Refining a nanobody against an AsnC/Lrp ligand-binding domain

The starting design is a nanobody of 119 residues that lays its third complementarity-determining loop, CDR3, along a strand of its target, a transcription regulator AsnC/Lrp ligand binding domain-containing protein. Every structure and binding outcome described here is computed, not measured. Residues are numbered sequentially along each chain, without an antibody numbering scheme.

Target sequence: MLAFVHIEVTQGNLDEVGDALASVPEIVEAFSTTGGGDLLARVVARDNAHLEDVVQKLISLPGVVRTRTEVALRERVPHRLLPLVEAVGRAARR

Starting design: QVQLQESGGGLVQSGGSLRLSCAASRNVSDFNMMGWYRQAPGNQRELVASILKSGSLTYVDSVKGRFTISRDIAENTVYLQMNSLNPEDTAVYYCKGILKSGSERTGYWGKGTQVTVSS

Here is the predicted structure of the unmutated complex.
């Protein structure tokens, strides 16, 4: 199952927490973000119990203040690049 | 609204014992997790011991057999009993509580208590 975890960090701890995310194998990618959140992690887990264990690890990190978890339901658009490559090619031929 | 206050730190000789207390401003049984962390100068803060709402316990390997975390619901307090202390245990010790509300988890920290172990 796929989930998105928004992670808020204490001031000055963004780099340390960001680096610590790399040691969590269930995090398949993560980003620093603008706006109200600090980090956004894409998490893959076997089931709800496994996802809870991952989220517990994240909130237990010293620099983490809050997490908010959104479970992905139905995949609407799969990860892909070909349509973008084709669109850029069309614009360049004009 | 959530306040955590540590006490019981101090100076102790190697081989000695201390008991840390973390008093909470709300029922300690409400927390999904309560735990003790420590930070030595120049180091990152690390988890030392934790207790989940279920009663499950976790310890970092370096303190197993020496430290015991416990919870007293009537006193609204979480304890860390530290035995066989050595100079490497010198750090500021912090209490943390985690509350879950829906899809959100929030961590609250105490101000810390200094533990110094002399050789």
């Amino acid at each position: 199952m796929l989930a998105f975890v928004h992670i808020e960090v204490t001031q000055g701890n963004l780099d340390e927490v960001g680096d610590a995310l790399a040691s969590v194998p269930e995090i398949v990618e993560a980003f620093s973000t603008t706006g109200g959140g600090d980090l956004l992690a894409r998490v893959v887990a076997r089931d709800n119990a496994h996802l809870e264990d991952v989220v517990q690890k994240l909130i237990s990190l010293p620099g983490v203040v809050r997490t908010r978890t959104e479970v992905a339901l139905r995949e609407r658009v799969p990860h892909r690049l070909l349509p973008l490559v084709e669109a850029v090619g069309r614009a360049a031929r004009r | 609204q959530v306040q955590l206050q540590e006490s019981g730190g101090g100076l102790v000789q190697s081989g000695g014992s201390l008991r840390l207390s973390c008093a909470a401003s709300r029922n300690v049984s409400d927390f999904n997790m309560m735990g003790w962390y420590r930070q030595a100068p120049g180091n990152q803060r690390e988890l030392v011991a934790s207790i989940l709402k279920s009663g499950s316990l976790t310890y970092v390997d370096s303190v197993k057999g020496r430290f015991t975390i416990s919870r007293d619901i009537a006193e609204n307090t979480v304890y860390l009993q530290m035995n066989s202390l050595n100079p490497e245990d010198t750090a500021v010790y912090y209490c943390k509580g985690i509350l879950k509300s829906g899809s959100e988890r929030t961590g609250y920290w105490g101000k810390g208590t200094q533990v110094t172990v002399s050789s």

In CDR3, Ser103, Arg105 and Gly107 make backbone hydrogen bonds with target Thr69, Thr67 and Val65, respectively, as paired β-strands do. Against a neighboring target helix, binder Ile98 packs on Ile59, and binder Lys100 forms a salt bridge with Glu52. The nanobody's framework residues Tyr37, Arg45 and Trp109 gather around target Pro62. Each trial alters the best design so far, called the working design, and is compared with it.

With M33L in place in CDR1, the first trial's binder is predicted to bind about as well as the start. Met33 only grazes target Gln56 and Ser60, and leucine grazes Gln56 alone. Binder Tyr37 and Lys96 lose or rearrange some contacts, but exchanging these hydrophobic side chains at the rim appears to matter little. Met33 stays.

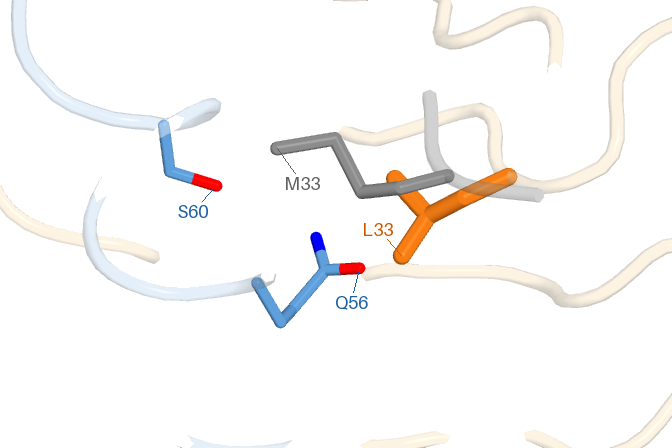
M33L near target Gln56 and Ser60, with the old side chain gray, the new one orange and target residues blue, as in all close-ups. In every panel, a dashed line is a polar contact in that particular model; the text follows the consensus of the predictions, so the two can differ.

Trial 2 makes the CDR3 substitution I98K, which is predicted to hurt binding severely. Ile98 rests on target Ile59, whereas the lysine variant cannot be placed on the target with confidence. A likely reason is the cost of putting a charged group in a hydrophobic contact. The substitution is dropped.

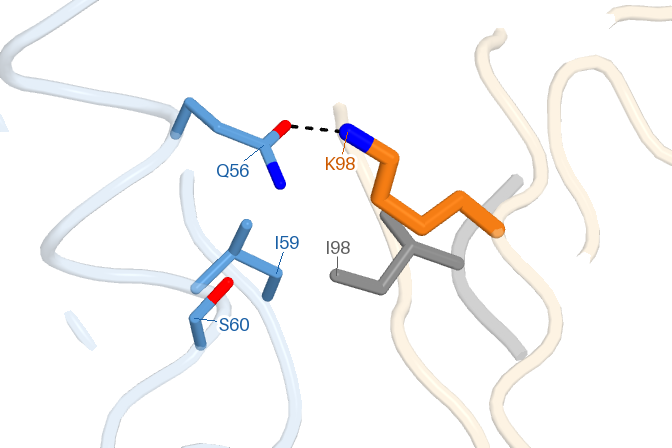
I98K beside target Gln56, Ile59 and Ser60.

The T106I variant of trial 3 is expected to bind about as tightly as the working design. In CDR3, Thr106 hydrogen-bonds to target Arg66. Isoleucine keeps the branched shape but lacks the hydroxyl, and packs against that arginine instead. One contact may compensate for the other, and threonine is retained.

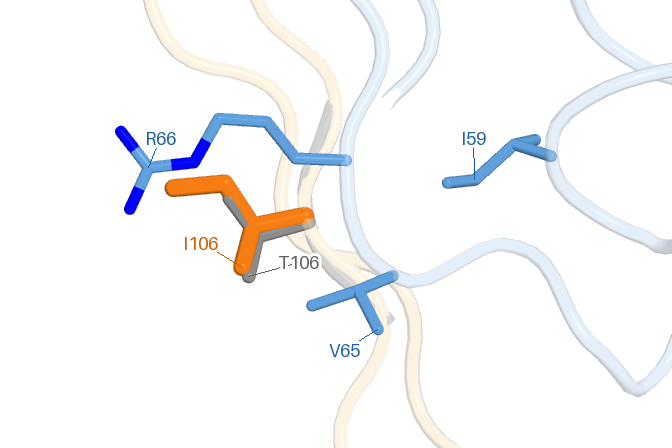
T106I with target Ile59, Val65 and Arg66.

In trial 4, the I98M variant shows essentially unchanged predicted binding. Methionine only brushes target Gln56 and Ile59. Binder Tyr37 and Lys96 form new hydrogen bonds to target Ser60 while losing other contacts. An uncharged, flexible chain seems acceptable here, but it is not adopted.

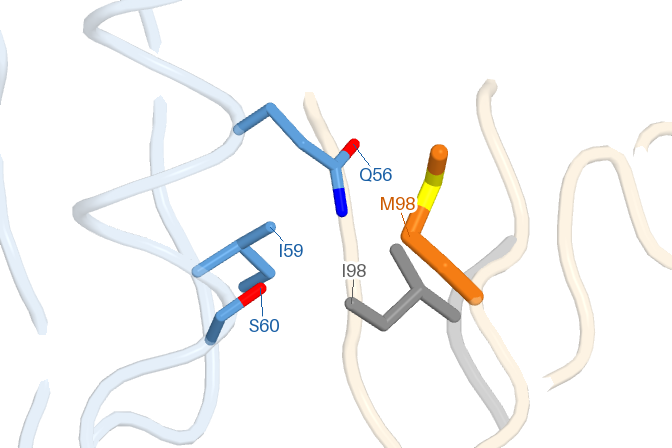
I98M next to target Gln56, Ile59 and Ser60.

With L52F in CDR2 and G107Y in CDR3 installed, the binder of trial 5 is predicted to be far inferior. Leu52 had lain at the margin near target Gln56, and Gly107 had paired with the backbone of target Val65. The variant has no reliable bound arrangement. Both substitutions add an aromatic ring, and this trial alone cannot assign the loss to either. Neither is kept.

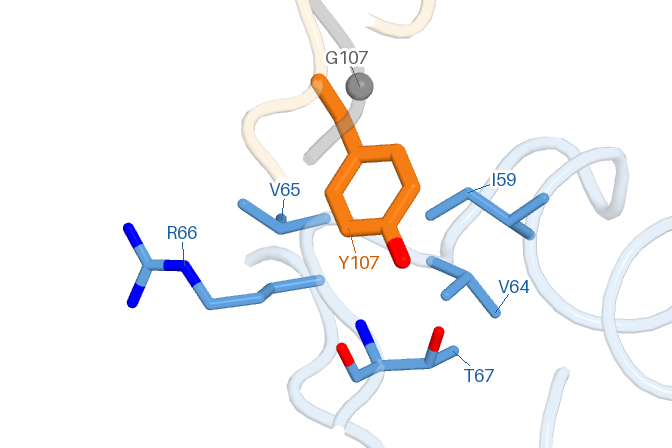
G107Y, laid onto the earlier design's pose, among target Ile59 and Val64 to Thr67.

Trial 6 combines S103W and R105K in CDR3, and the computed effect on target engagement is a clear improvement. Trp103 keeps serine's backbone bond to target Thr69 and adds packing on Leu51, Thr69 and Val71. Lys105, like the arginine, packs on target Val55 and Ile59 and hydrogen-bonds to Gln56 and the Thr67 backbone, but it also forms a salt bridge with Glu52.

The broad indole ring can cover nonpolar surface beyond serine's reach, while lysine offers a hydrocarbon stem for packing and a charged tip for the glutamate. Either or both could account for the gain. The pair enters the working design.

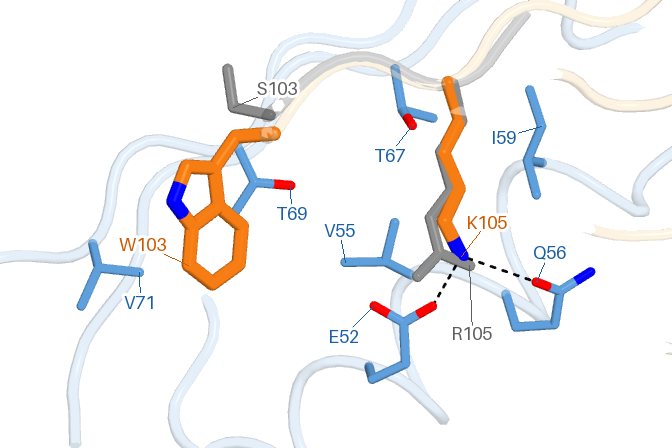
S103W and R105K with target Glu52, Val55, Gln56, Ile59, Thr67, Thr69 and Val71.

With G107Y alone in trial 7, the binder is predicted to bind far worse. In place of glycine's backbone pairing with target Val65, there is again no credible complex. Tyrosine is thus enough to cause such a loss, probably because its ring cannot fit where the two chains run so close. Gly107 stays.

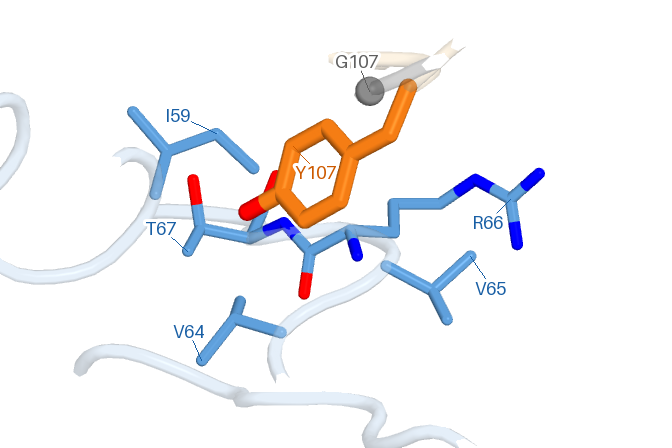
G107Y superimposed on the earlier design's pose, beside target Ile59 and Val64 to Thr67.

Trial 8 introduces V28I in CDR1, which makes no appreciable difference to predicted binding. Neither valine nor isoleucine keeps any consistent contact with the target, so the extra carbon has nothing there to engage. The working design is unchanged.

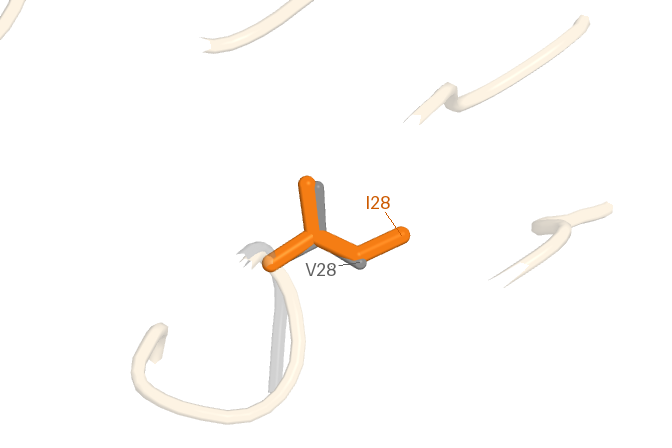
V28I, with no target residue near enough to be drawn.

The variant of trial 9, carrying M33S and I98T, is expected to bind less tightly than the working design. Ser33 gains a hydrogen bond to target Gln56, and Thr98 still packs on Ile59, but binder Lys96 loses its bond to the backbone of target Leu61. That loss, or a hydroxyl beside the nonpolar Ile59, may outweigh the new bond. The two effects cannot be separated, and both substitutions are discarded.

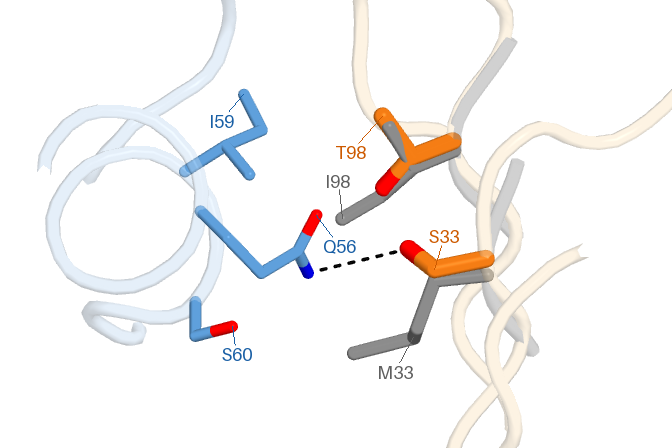
M33S and I98T near target Gln56, Ile59 and Ser60.

In trial 10, the G107D variant shows greatly reduced predicted binding. Glycine's pairing with target Val65 gives way to a complex too uncertain to interpret. Aspartate is much smaller than tyrosine, but it may still crowd the site, and its charge would suit the hydrophobic surroundings poorly. It is set aside.

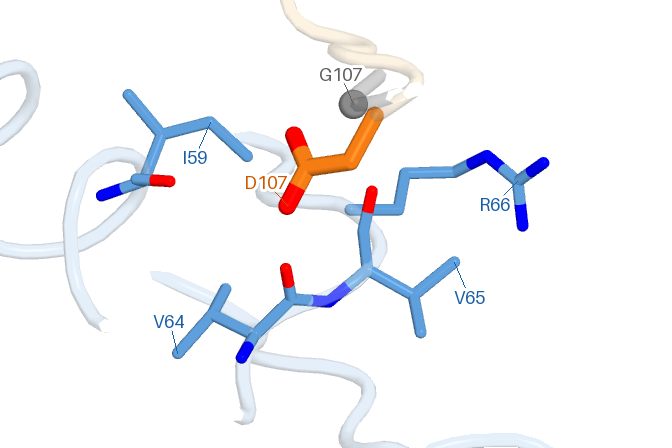
G107D, placed on the earlier design's pose, with target Ile59, Val64, Val65 and Arg66.

With K100E and W103M installed in CDR3, the binder of trial 11 is predicted to be roughly equivalent. Glu100 replaces the salt bridge to target Glu52 with a close approach of like charges. Met103 keeps the backbone bond and packing at target Thr69 but loses Leu51 and Val71. Elsewhere, binder Glu104 gains packing on target Arg68, Tyr37 shifts its contacts, and binder Gln44 stops packing on target Glu16. These changes do not readily explain the even result, and the pair is not taken forward.

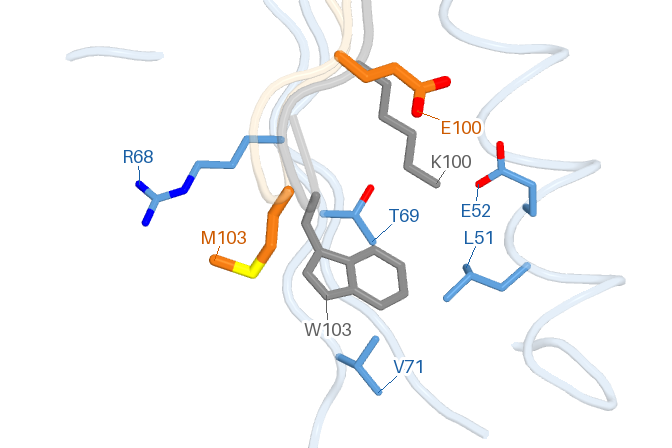
K100E and W103M with target Leu51, Glu52, Arg68, Thr69 and Val71.

Trial 12 tests L52Y in CDR2, and predicted target engagement is comparable to that of the working design. Leu52 by now packs on target Gln56, and tyrosine does the same. The site evidently has room for a ring without rewarding it, so leucine remains.

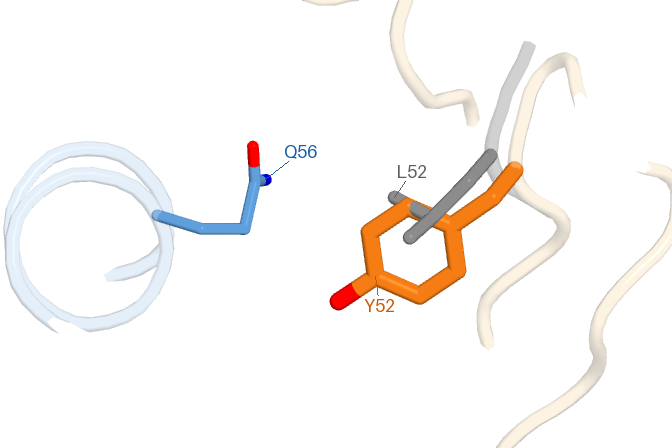
L52Y against target Gln56.

With K100V in place in trial 13, the binder is predicted to bind much as before. Valine gives up the salt bridge to target Glu52 and makes no lasting contact of its own, while Tyr37 and Gln44 shift as in trial 11. Both trials suggest that this bridge is dispensable, perhaps because binder Lys105 also pairs with Glu52. Lys100 is nevertheless retained.

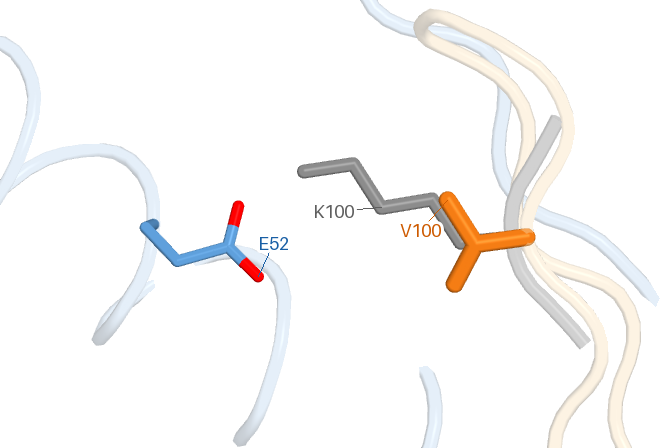
K100V near target Glu52.

Trial 14 makes the substitution T106L, which is predicted to hurt binding. Leucine trades the hydrogen bond to target Arg66 for packing, just as isoleucine did without penalty, so the contacts alone do not explain the loss. Threonine and isoleucine both branch at the β-carbon, which favors an extended strand, and leucine does not. This may be the reason, although isoleucine was tried in an earlier working design. Thr106 stays.

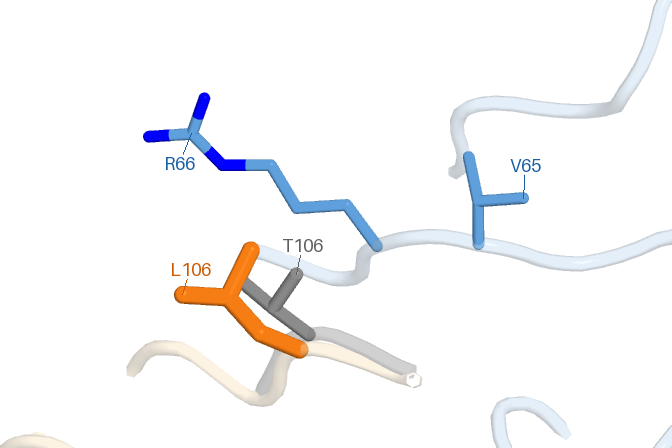
T106L beside target Val65 and Arg66.

The E104Y variant of trial 15 is expected to bind less tightly than the working design. In CDR3, Glu104 packs on target Arg66 and forms a salt bridge with it. Tyrosine packs on both Arg66 and Arg68 but carries no charge. Between these arginines, an acidic group seems to be worth more than wider packing, and glutamate is kept.

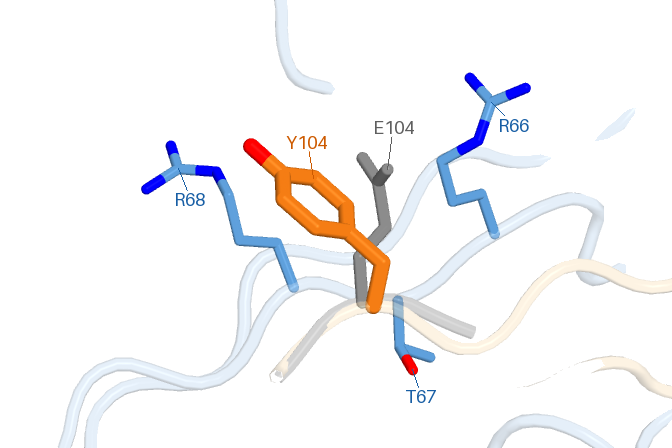
E104Y with target Arg66, Thr67 and Arg68.

In trial 16, the I98V variant shows clearly improved predicted binding. Valine packs on target Ile59 just as isoleucine does, so no new contact explains the gain. Being one carbon smaller, it may fit more easily while remaining nonpolar, unlike the similarly shaped threonine. Val98 joins the working design.

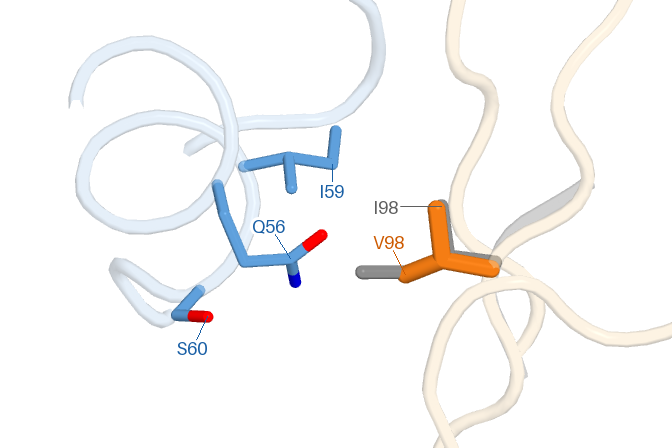
I98V beside target Gln56, Ile59 and Ser60.

With E104P installed, the binder of trial 17 is predicted to be far inferior. Glu104 packs on target Arg66 in the working design, but the proline variant finds no dependable position on the target. Besides removing the charge, proline restricts the backbone and lacks an amide hydrogen, which could distort the strand between the paired residues 103 and 105. It is rejected.

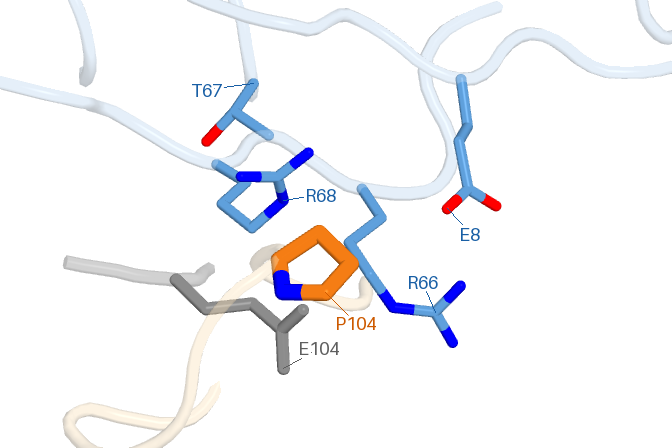
E104P, laid onto the earlier design's pose, near target Glu8, Arg66, Thr67 and Arg68.

Trial 18 introduces G107A, and computed target engagement plainly improves. Alanine preserves the backbone bond to target Val65 and adds packing on that residue. A methyl group seems to fill a space unsuited to tyrosine or aspartate, and it may also steady the strand by limiting glycine's flexibility. The substitution is kept.

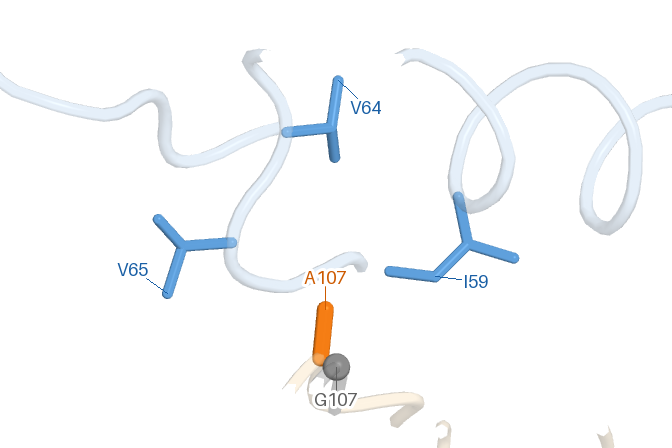
G107A with target Ile59, Val64 and Val65.

The best design overall carries I98V, S103W, R105K and G107A, all in CDR3. It has a confidently modelled interface and is predicted to bind far better than the start.

Final design: QVQLQESGGGLVQSGGSLRLSCAASRNVSDFNMMGWYRQAPGNQRELVASILKSGSLTYVDSVKGRFTISRDIAENTVYLQMNSLNPEDTAVYYCKGVLKSGWEKTAYWGKGTQVTVSS

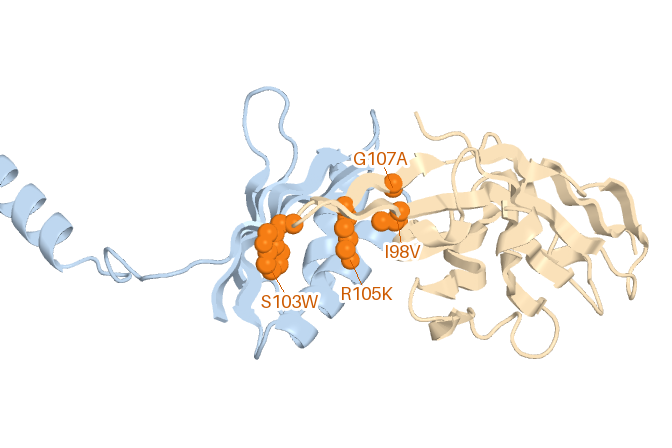
The final complex, with the target pale blue, the binder pale orange and the side chains that differ from the start as orange spheres.

For this target, the predictions favor a binder strand whose positions 103, 105 and 107 pair with the backbone of target Thr69, Thr67 and Val65. Alanine is preferred at 107, and a small nonpolar valine at 98 against target Ile59. Tryptophan at 103, covering target Thr69 and Val71, and lysine at 105, lying across Val55 and Ile59 and reaching Glu52, are favored as a pair. Facing target Arg66, glutamate suits 104 and a β-branched residue appears to suit 106. The framework completes the interface: Tyr37, Arg45 and Trp109 pack on target Pro62, and Gln44 meets Glu16. Nearby, Lys96 of CDR3 bonds to the backbone of target Ile59 and Leu61.

The predictions disfavor lysine at 98, bulk or negative charge at 107, proline or tyrosine at 104, leucine at 106, and serine at 33 combined with threonine at 98. The single substitutions tried at binder positions 28, 33, 52 and 100 leave predicted binding about the same.